The starting design was a 75-residue minibinder that laid two helices against a bacterial DUF3168 domain-containing protein.

Target sequence: MSTTLAIADAVVASLNAGGFDPPLGAVRRYQPTFELADLAALRVSVVPRSLEMTNATRATGYFDCAIDIGVQKKLDGDAEIDGLVSLVERIADHLRQKRLPTASEAAFVSIANEPVVALEHLDQHRAFTSILTVTYRVRR

Starting binder sequence: SNKPPSLNAQYLGGHIIKNTKLIAKNVKIAMDPKSSLQERRDALEIIVELTELLGHVIKEFREQMLKEIREEENQ

Co-folded model of the target and the binder:
Amino acid sequence: MSTTLAIADAVVASLNAGGFDPPLGAVRRYQPTFELADLAALRVSVVPRSLEMTNATRATGYFDCAIDIGVQKKLDGDAEIDGLVSLVERIADHLRQKRLPTASEAAFVSIANEPVVALEHLDQHRAFTSILTVTYRVRR
Amino acid sequence: SNKPPSLNAQYLGGHIIKNTKLIAKNVKIAMDPKSSLQERRDALEIIVELTELLGHVIKEFREQMLKEIREEENQ
Repeated sequence: MSTTLAIADAVVASLNAGGFDPPLGAVRRYQPTFELADLAALRVSVVPRSLEMTNATRATGYFDCAIDIGVQKKLDGDAEIDGLVSLVERIADHLRQKRLPTASEAAFVSIANEPVVALEHLDQHRAFTSILTVTYRVRR
Repeated sequence: SNKPPSLNAQYLGGHIIKNTKLIAKNVKIAMDPKSSLQERRDALEIIVELTELLGHVIKEFREQMLKEIREEENQ
């Protein structure tokens, strides 16, 4: 069984149980972005990204699993951007301080937000796009 | 082709490129006589898992690119 798929599914479960309003409706996908026609509502994708040996501890048998979370919405106006940035920050805070109930063996390592706003998507499609990358450490 | 790939196709292509480089890195670790036996075992496991992930991403990339090719042919 793929470690990255299992961790991605656990992230989906955590986000959908996180009590967000409106609900995130997170789904596991292999890309963080949707076609413009699908972006009238908020879309949240959880993407298994990579698996690597950890160099941080030099401990053998530890793998770091990276997961991308794509947050997208077509903008009705620029006023929505601050609210969507705040939502992305709340998603990050939700993950940063919680274990994954359905993958409790995975330890949170880090989370990064790059890009905070994808300017190319904003300029070309008037769509907010933000990508979080969360890393979990799993012992093997 | 007269159009650049969509932003979705660009992400999938980038994912393929990055994962291919990670597989190559781990092949080098597995073959390196300076690697510990455990590092070699870990690298082999990572290669297998990244290959399985890459298979899913390639299938999505192919589907996306074929869709964009069809759309271009219909203009």

Both helices met the target strand running from V47 to M53. From helix 1, Y11 hydrogen-bonded to target R49 and D68, while helix 2 placed I46, L50 and L53 along the strand. All structures and binding outcomes here are computed predictions, with no experimental measurements behind them. Each step mutated the current lead, initially this design, and was judged against it.

The first step, D42->I, replaced a helix 2 aspartate that rested against target M53 and F63 and hydrogen-bonded to the G61 backbone. The model predicted unaltered binding. Isoleucine touched all three residues without the hydrogen bond, so nonpolar contact may have offset the lost polar one. D42 stayed.

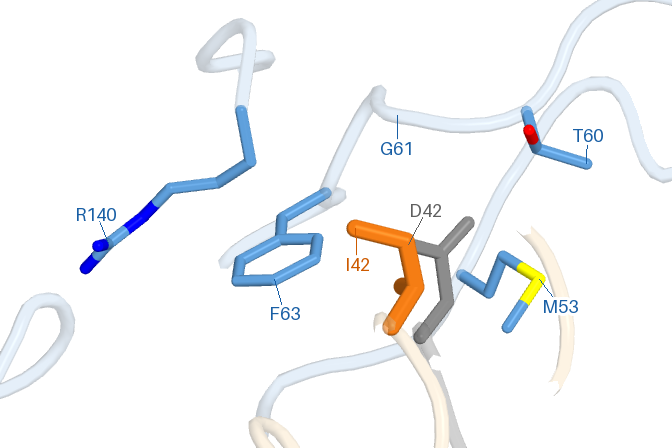
D42->I near target M53, G61 and F63, with the old side chain gray, the new one orange and target residues blue. These views use one predicted model apiece and draw its polar contacts as dashes; the text counts only contacts that most of the models share.

K67->Q removed a helix 2 lysine that formed a salt bridge with target E35. The mutation made predicted binding no different. Glutamine only grazed E35, suggesting that this outlying charge pair contributed little. The current lead stood.

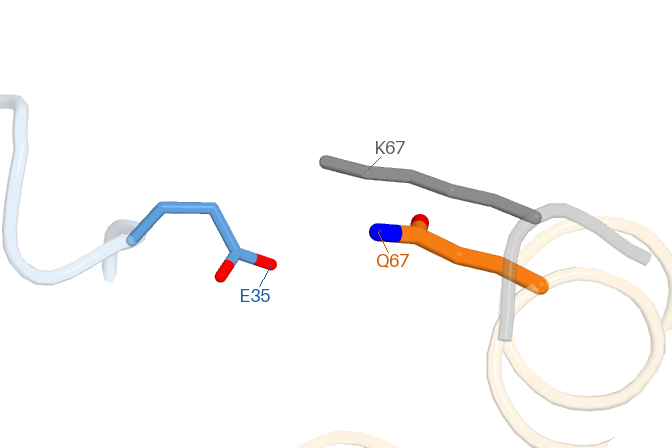
K67->Q beside target E35.

E45->S shortened another helix 2 residue, the salt-bridge partner of target R140. Given this mutation, the binder was expected to bind much as before. Serine hydrogen-bonded to R140, perhaps an adequate substitute, though binder E49 no longer lay against target T3. E45 was retained.

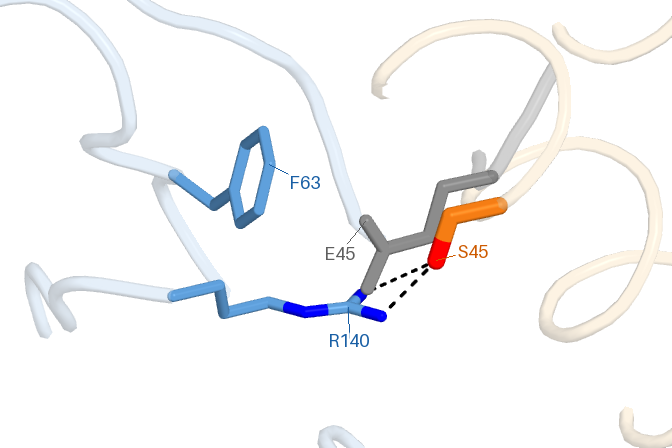
E45->S with target F63 and R140.

In helix 1, N8->I replaced an asparagine that touched target Q31 and hydrogen-bonded to T33. Modelled binding was essentially unchanged. Isoleucine met Q31 and F34, apparently an even trade of a hydrogen bond for nonpolar contact, and was set aside.

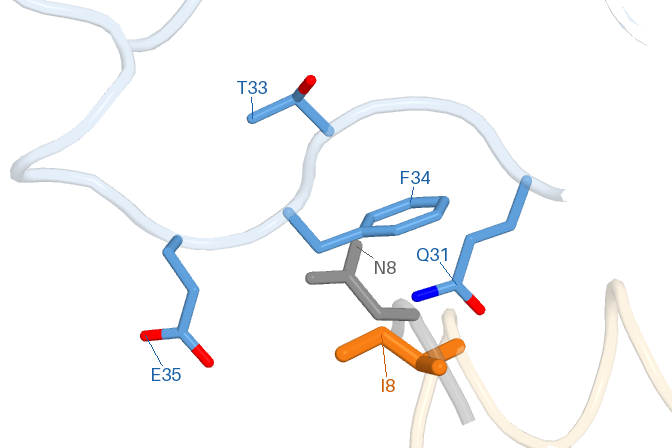
N8->I among target Q31, T33 and F34.

H15->Q + H56->E changed a histidine on each helix. Binder H15 had leaned on target R49 and hydrogen-bonded to its backbone, while H56 lay against target Y30. The pair made computed binding no different. Glutamine preserved the backbone bond and glutamate still reached Y30, which may explain the tolerance despite several lost contacts along the strand. Neither was kept.

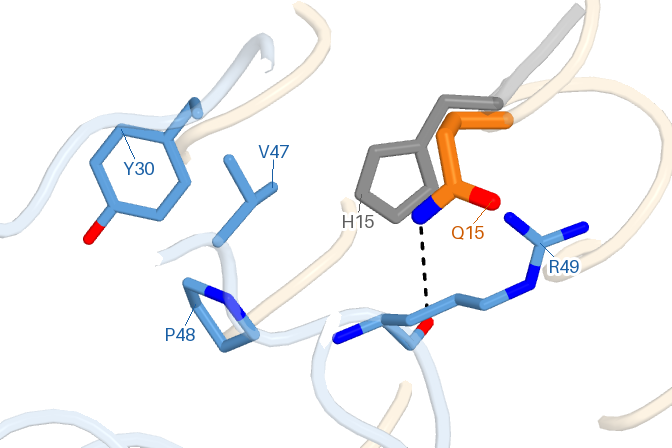
H15->Q near target V47, P48 and R49.

H15->M put a nonpolar side chain in place of that same histidine beside target R49. With methionine, the binder was predicted to bind about equally well. It lay against R49 without the backbone hydrogen bond, suggesting that the bond was dispensable. The starting design remained the current lead.

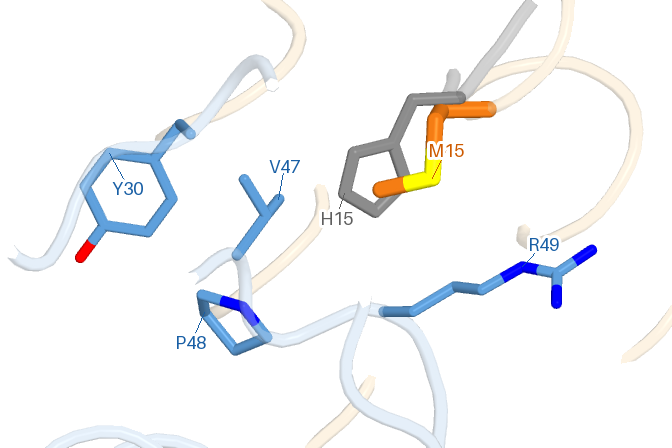
H15->M alongside target V47, P48 and R49.

N26->Y enlarged a helix 1 residue that had scarcely reached target M53. The model predicted improved binding. Tyrosine settled against M53 and hydrogen-bonded to its backbone, while binder I29 lost contact with M53. A long aromatic side chain with a polar tip probably bridged a gap that asparagine could not. This variant became the current lead.

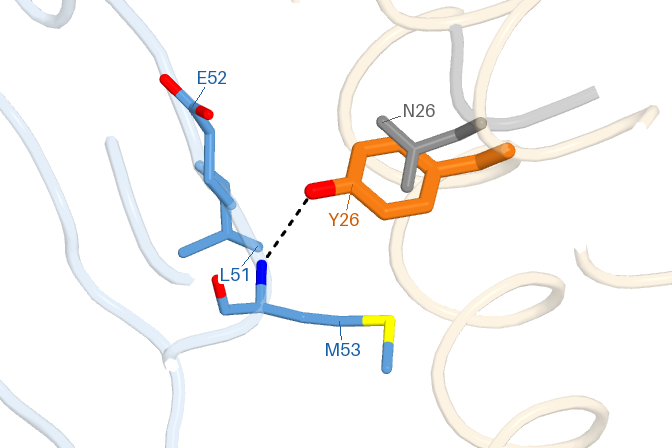
N26->Y beside target L51, E52 and M53.

L53->R introduced a charge where a helix 2 leucine nestled among target Y30, P48 and R49. It made predicted binding weaker. Arginine touched target T4 and P48 and hydrogen-bonded to the R49 backbone, but both it and binder E60 were out of contact with Y30. New interactions elsewhere, including a salt bridge from binder K18 to target E52, apparently could not repay the lost cover over that ring. L53 stayed.

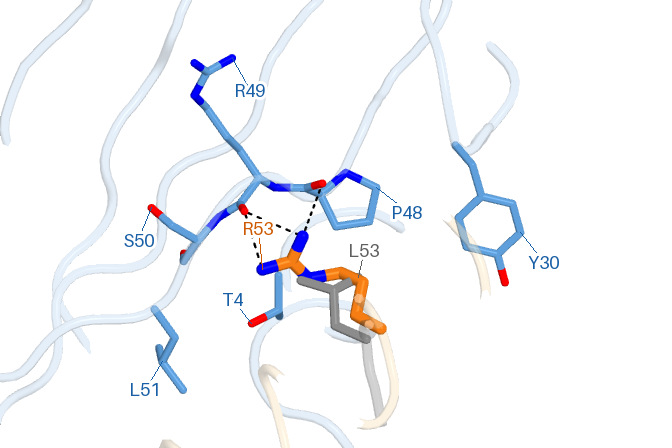
L53->R among target T4, Y30, P48 and R49.

I46->K replaced the helix 2 isoleucine seated against target L51, E52, M53 and F63. Given lysine, the binder was expected to bind far worse. No reliable bound arrangement emerged, so new contacts could not be assigned. The cost of burying a charge in a largely hydrophobic patch was a plausible cause, and the mutation was dropped.

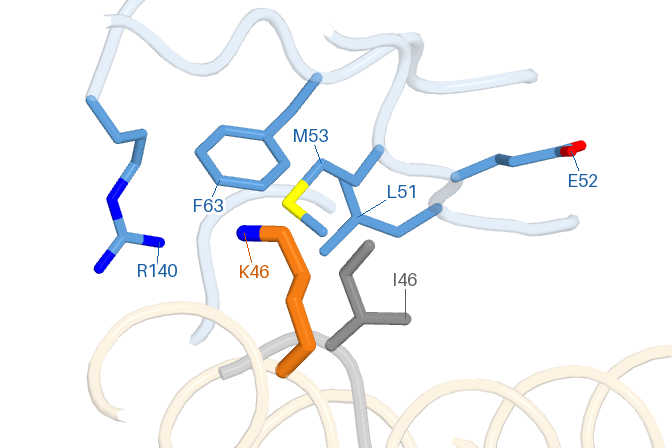
I46->K with target L51, E52, M53 and F63.

I46->R offered the same target patch an arginine in place of isoleucine. The model predicted severely impaired binding. Again the binder could not be placed with confidence, supporting the inference that this site disfavored long, positively charged side chains. I46 was retained.

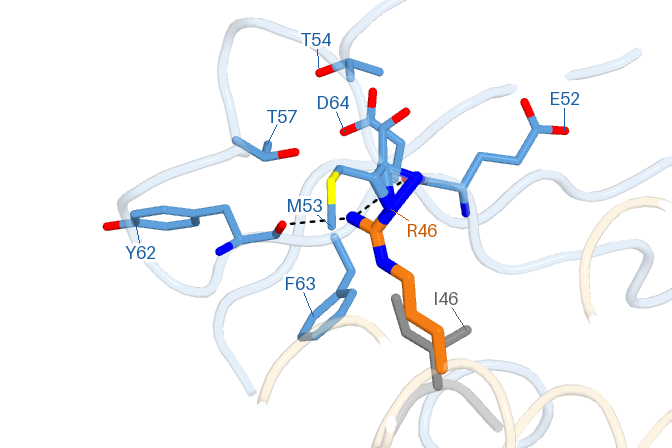
I46->R with target E52, M53 and F63.

L12->M exchanged a helix 1 leucine that touched target Q31. This made no appreciable difference to predicted binding. Methionine kept that contact, and binder V57 now reached target Y30. Either hydrophobic residue seemed adequate, and the current lead stood.

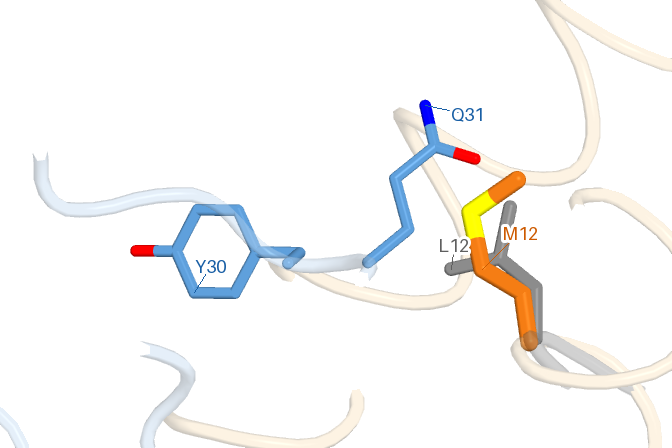
L12->M near target Y30 and Q31.

H15->M + Q38->E altered the histidine bonded to the target R49 backbone and a helix 2 glutamine resting on target T60. With both mutations, the binder was expected to bind better. Methionine lay against target V47 and R49, while glutamate only brushed A59, T60 and G61. Binder L50 gained contact with target L51, and binder N8 lost its hydrogen bond to target T33. Added nonpolar contact may have helped, but H15->M alone had been neutral in the starting design and Q38->E was never isolated, so neither could take the credit. Both were carried forward.

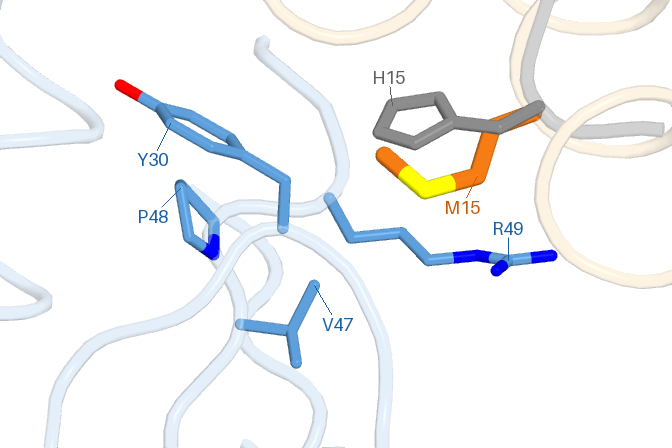
H15->M, one mutation of the pair, near target V47 and R49.

N8->S shortened a helix 1 residue that by now rested on target F34. Modelled binding improved. Serine kept the F34 contact and added a hydrogen bond to target Q31. Its small hydroxyl-bearing side chain probably suited this spot, offering a bond that isoleucine, tried in an earlier background, could not make. S8 joined the current lead.

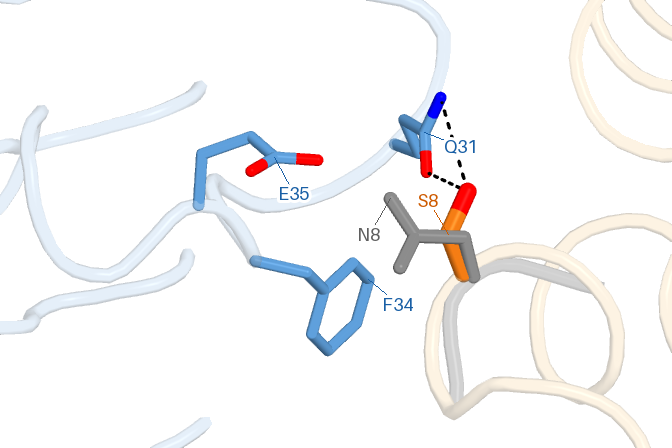
N8->S beside target Q31 and F34.

E39->G + E60->A trimmed two helix 2 glutamates. E39 had touched target M53, while E60 lay against target Y30 and hydrogen-bonded to Q31. Together they made predicted binding much weaker. Glycine hardly reached M53, alanine held no consistent contact, and binder Y11 lost its hydrogen bond to target R49. Lost contacts and glycine's tendency to loosen helices could both have contributed, but the two mutations could not be disentangled. Both were discarded.

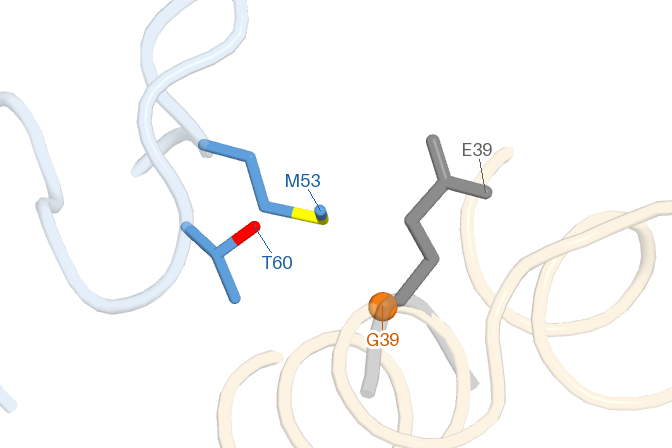
E39->G near target M53 and T60.

N19->K lengthened a helix 1 residue hydrogen-bonded to the backbone of target R49. Given lysine here, the binder was expected to bind worse. The backbone bond survived and polar contacts appeared elsewhere, but binder Y11 lost its hold on target V47 and R49, and binder L7 left target H121. An extra positive charge near R49 may have shifted the helix. N19 stayed.

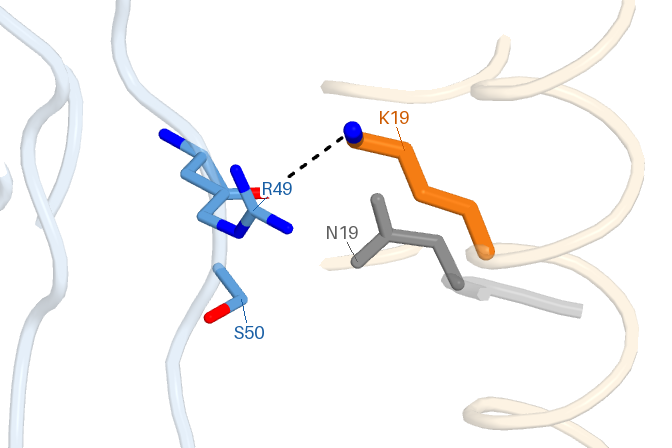
N19->K with target R49 and S50.

L7->Y replaced a helix 1 leucine lying against target F34, E120 and H121. The model predicted essentially unaltered binding. Tyrosine kept those neighbors, reached target H125, and hydrogen-bonded to Q124 and the E120 backbone. The contacts did not explain why these additions brought no gain. L7 was retained.

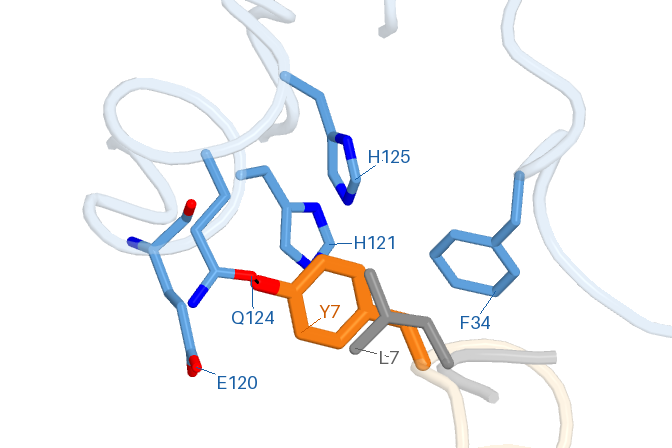
L7->Y among target F34, E120, H121, Q124 and H125.

L22->R + E38->V changed a helix 1 leucine touching target E52 and the glutamate that now hydrogen-bonded to target T60. The pair left computed binding about the same. Arginine met target S50 and formed a salt bridge with E52, and valine rested on target A59 and T60. Losses may have cancelled these gains: binder Y11 and D42 gave up hydrogen bonds to target R49 and G61, respectively, and binder M15 left target V47. Neither mutation was adopted.

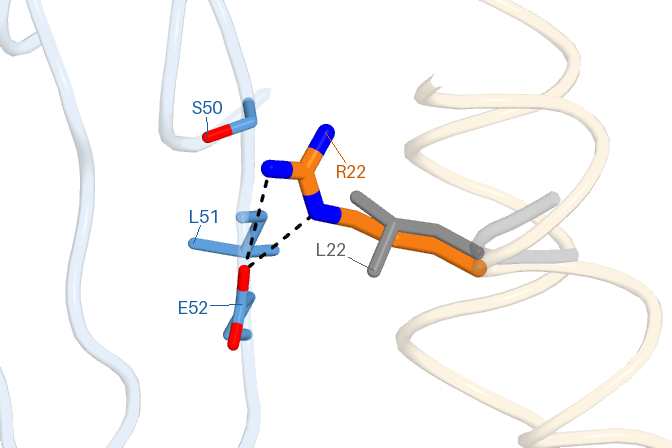
L22->R beside target S50, L51 and E52.

The best design overall carried N8->S + H15->M + N26->Y + Q38->E. It was predicted to bind far better than the starting design, with a confidently modelled interface.

Final binder sequence: SNKPPSLSAQYLGGMIIKNTKLIAKYVKIAMDPKSSLEERRDALEIIVELTELLGHVIKEFREQMLKEIREEENQ

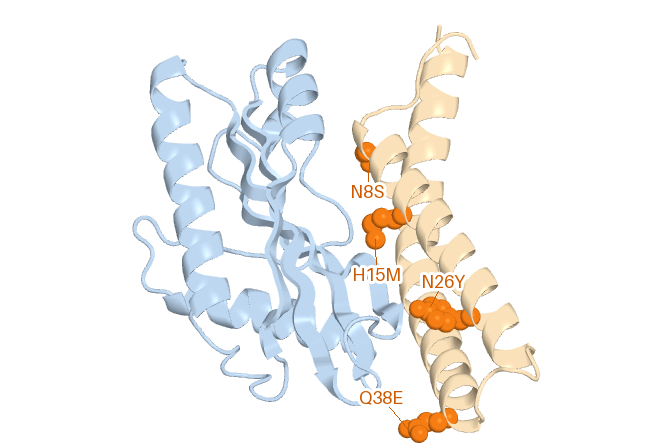
The whole final complex, with the target pale blue, the binder pale orange and side chains that differ from the start as orange spheres.

The predictions favored a binder that covered the target's V47 to M53 strand with nonpolar side chains: I46 against target L51, M53 and F63, L50 beside it, and L53 against target Y30 and P48. Around this core, they favored a tyrosine at binder position 26 reaching target M53, a small polar residue at 8 bonding to target Q31, and asparagine over lysine at 19. Binder M15 and E38 were favored as a pair. Binder Y11 and E49 supplied further polar contacts, though neither was tested by mutation.

The predictions argued against positively charged replacements at binder positions 19, 53 and above all 46, and against trimming E39 and E60 together. The substitutions tried at 7, 12, 42, 45 and 67 were tolerated without benefit, and an extra hydrogen bond or salt bridge did not guarantee stronger predicted binding.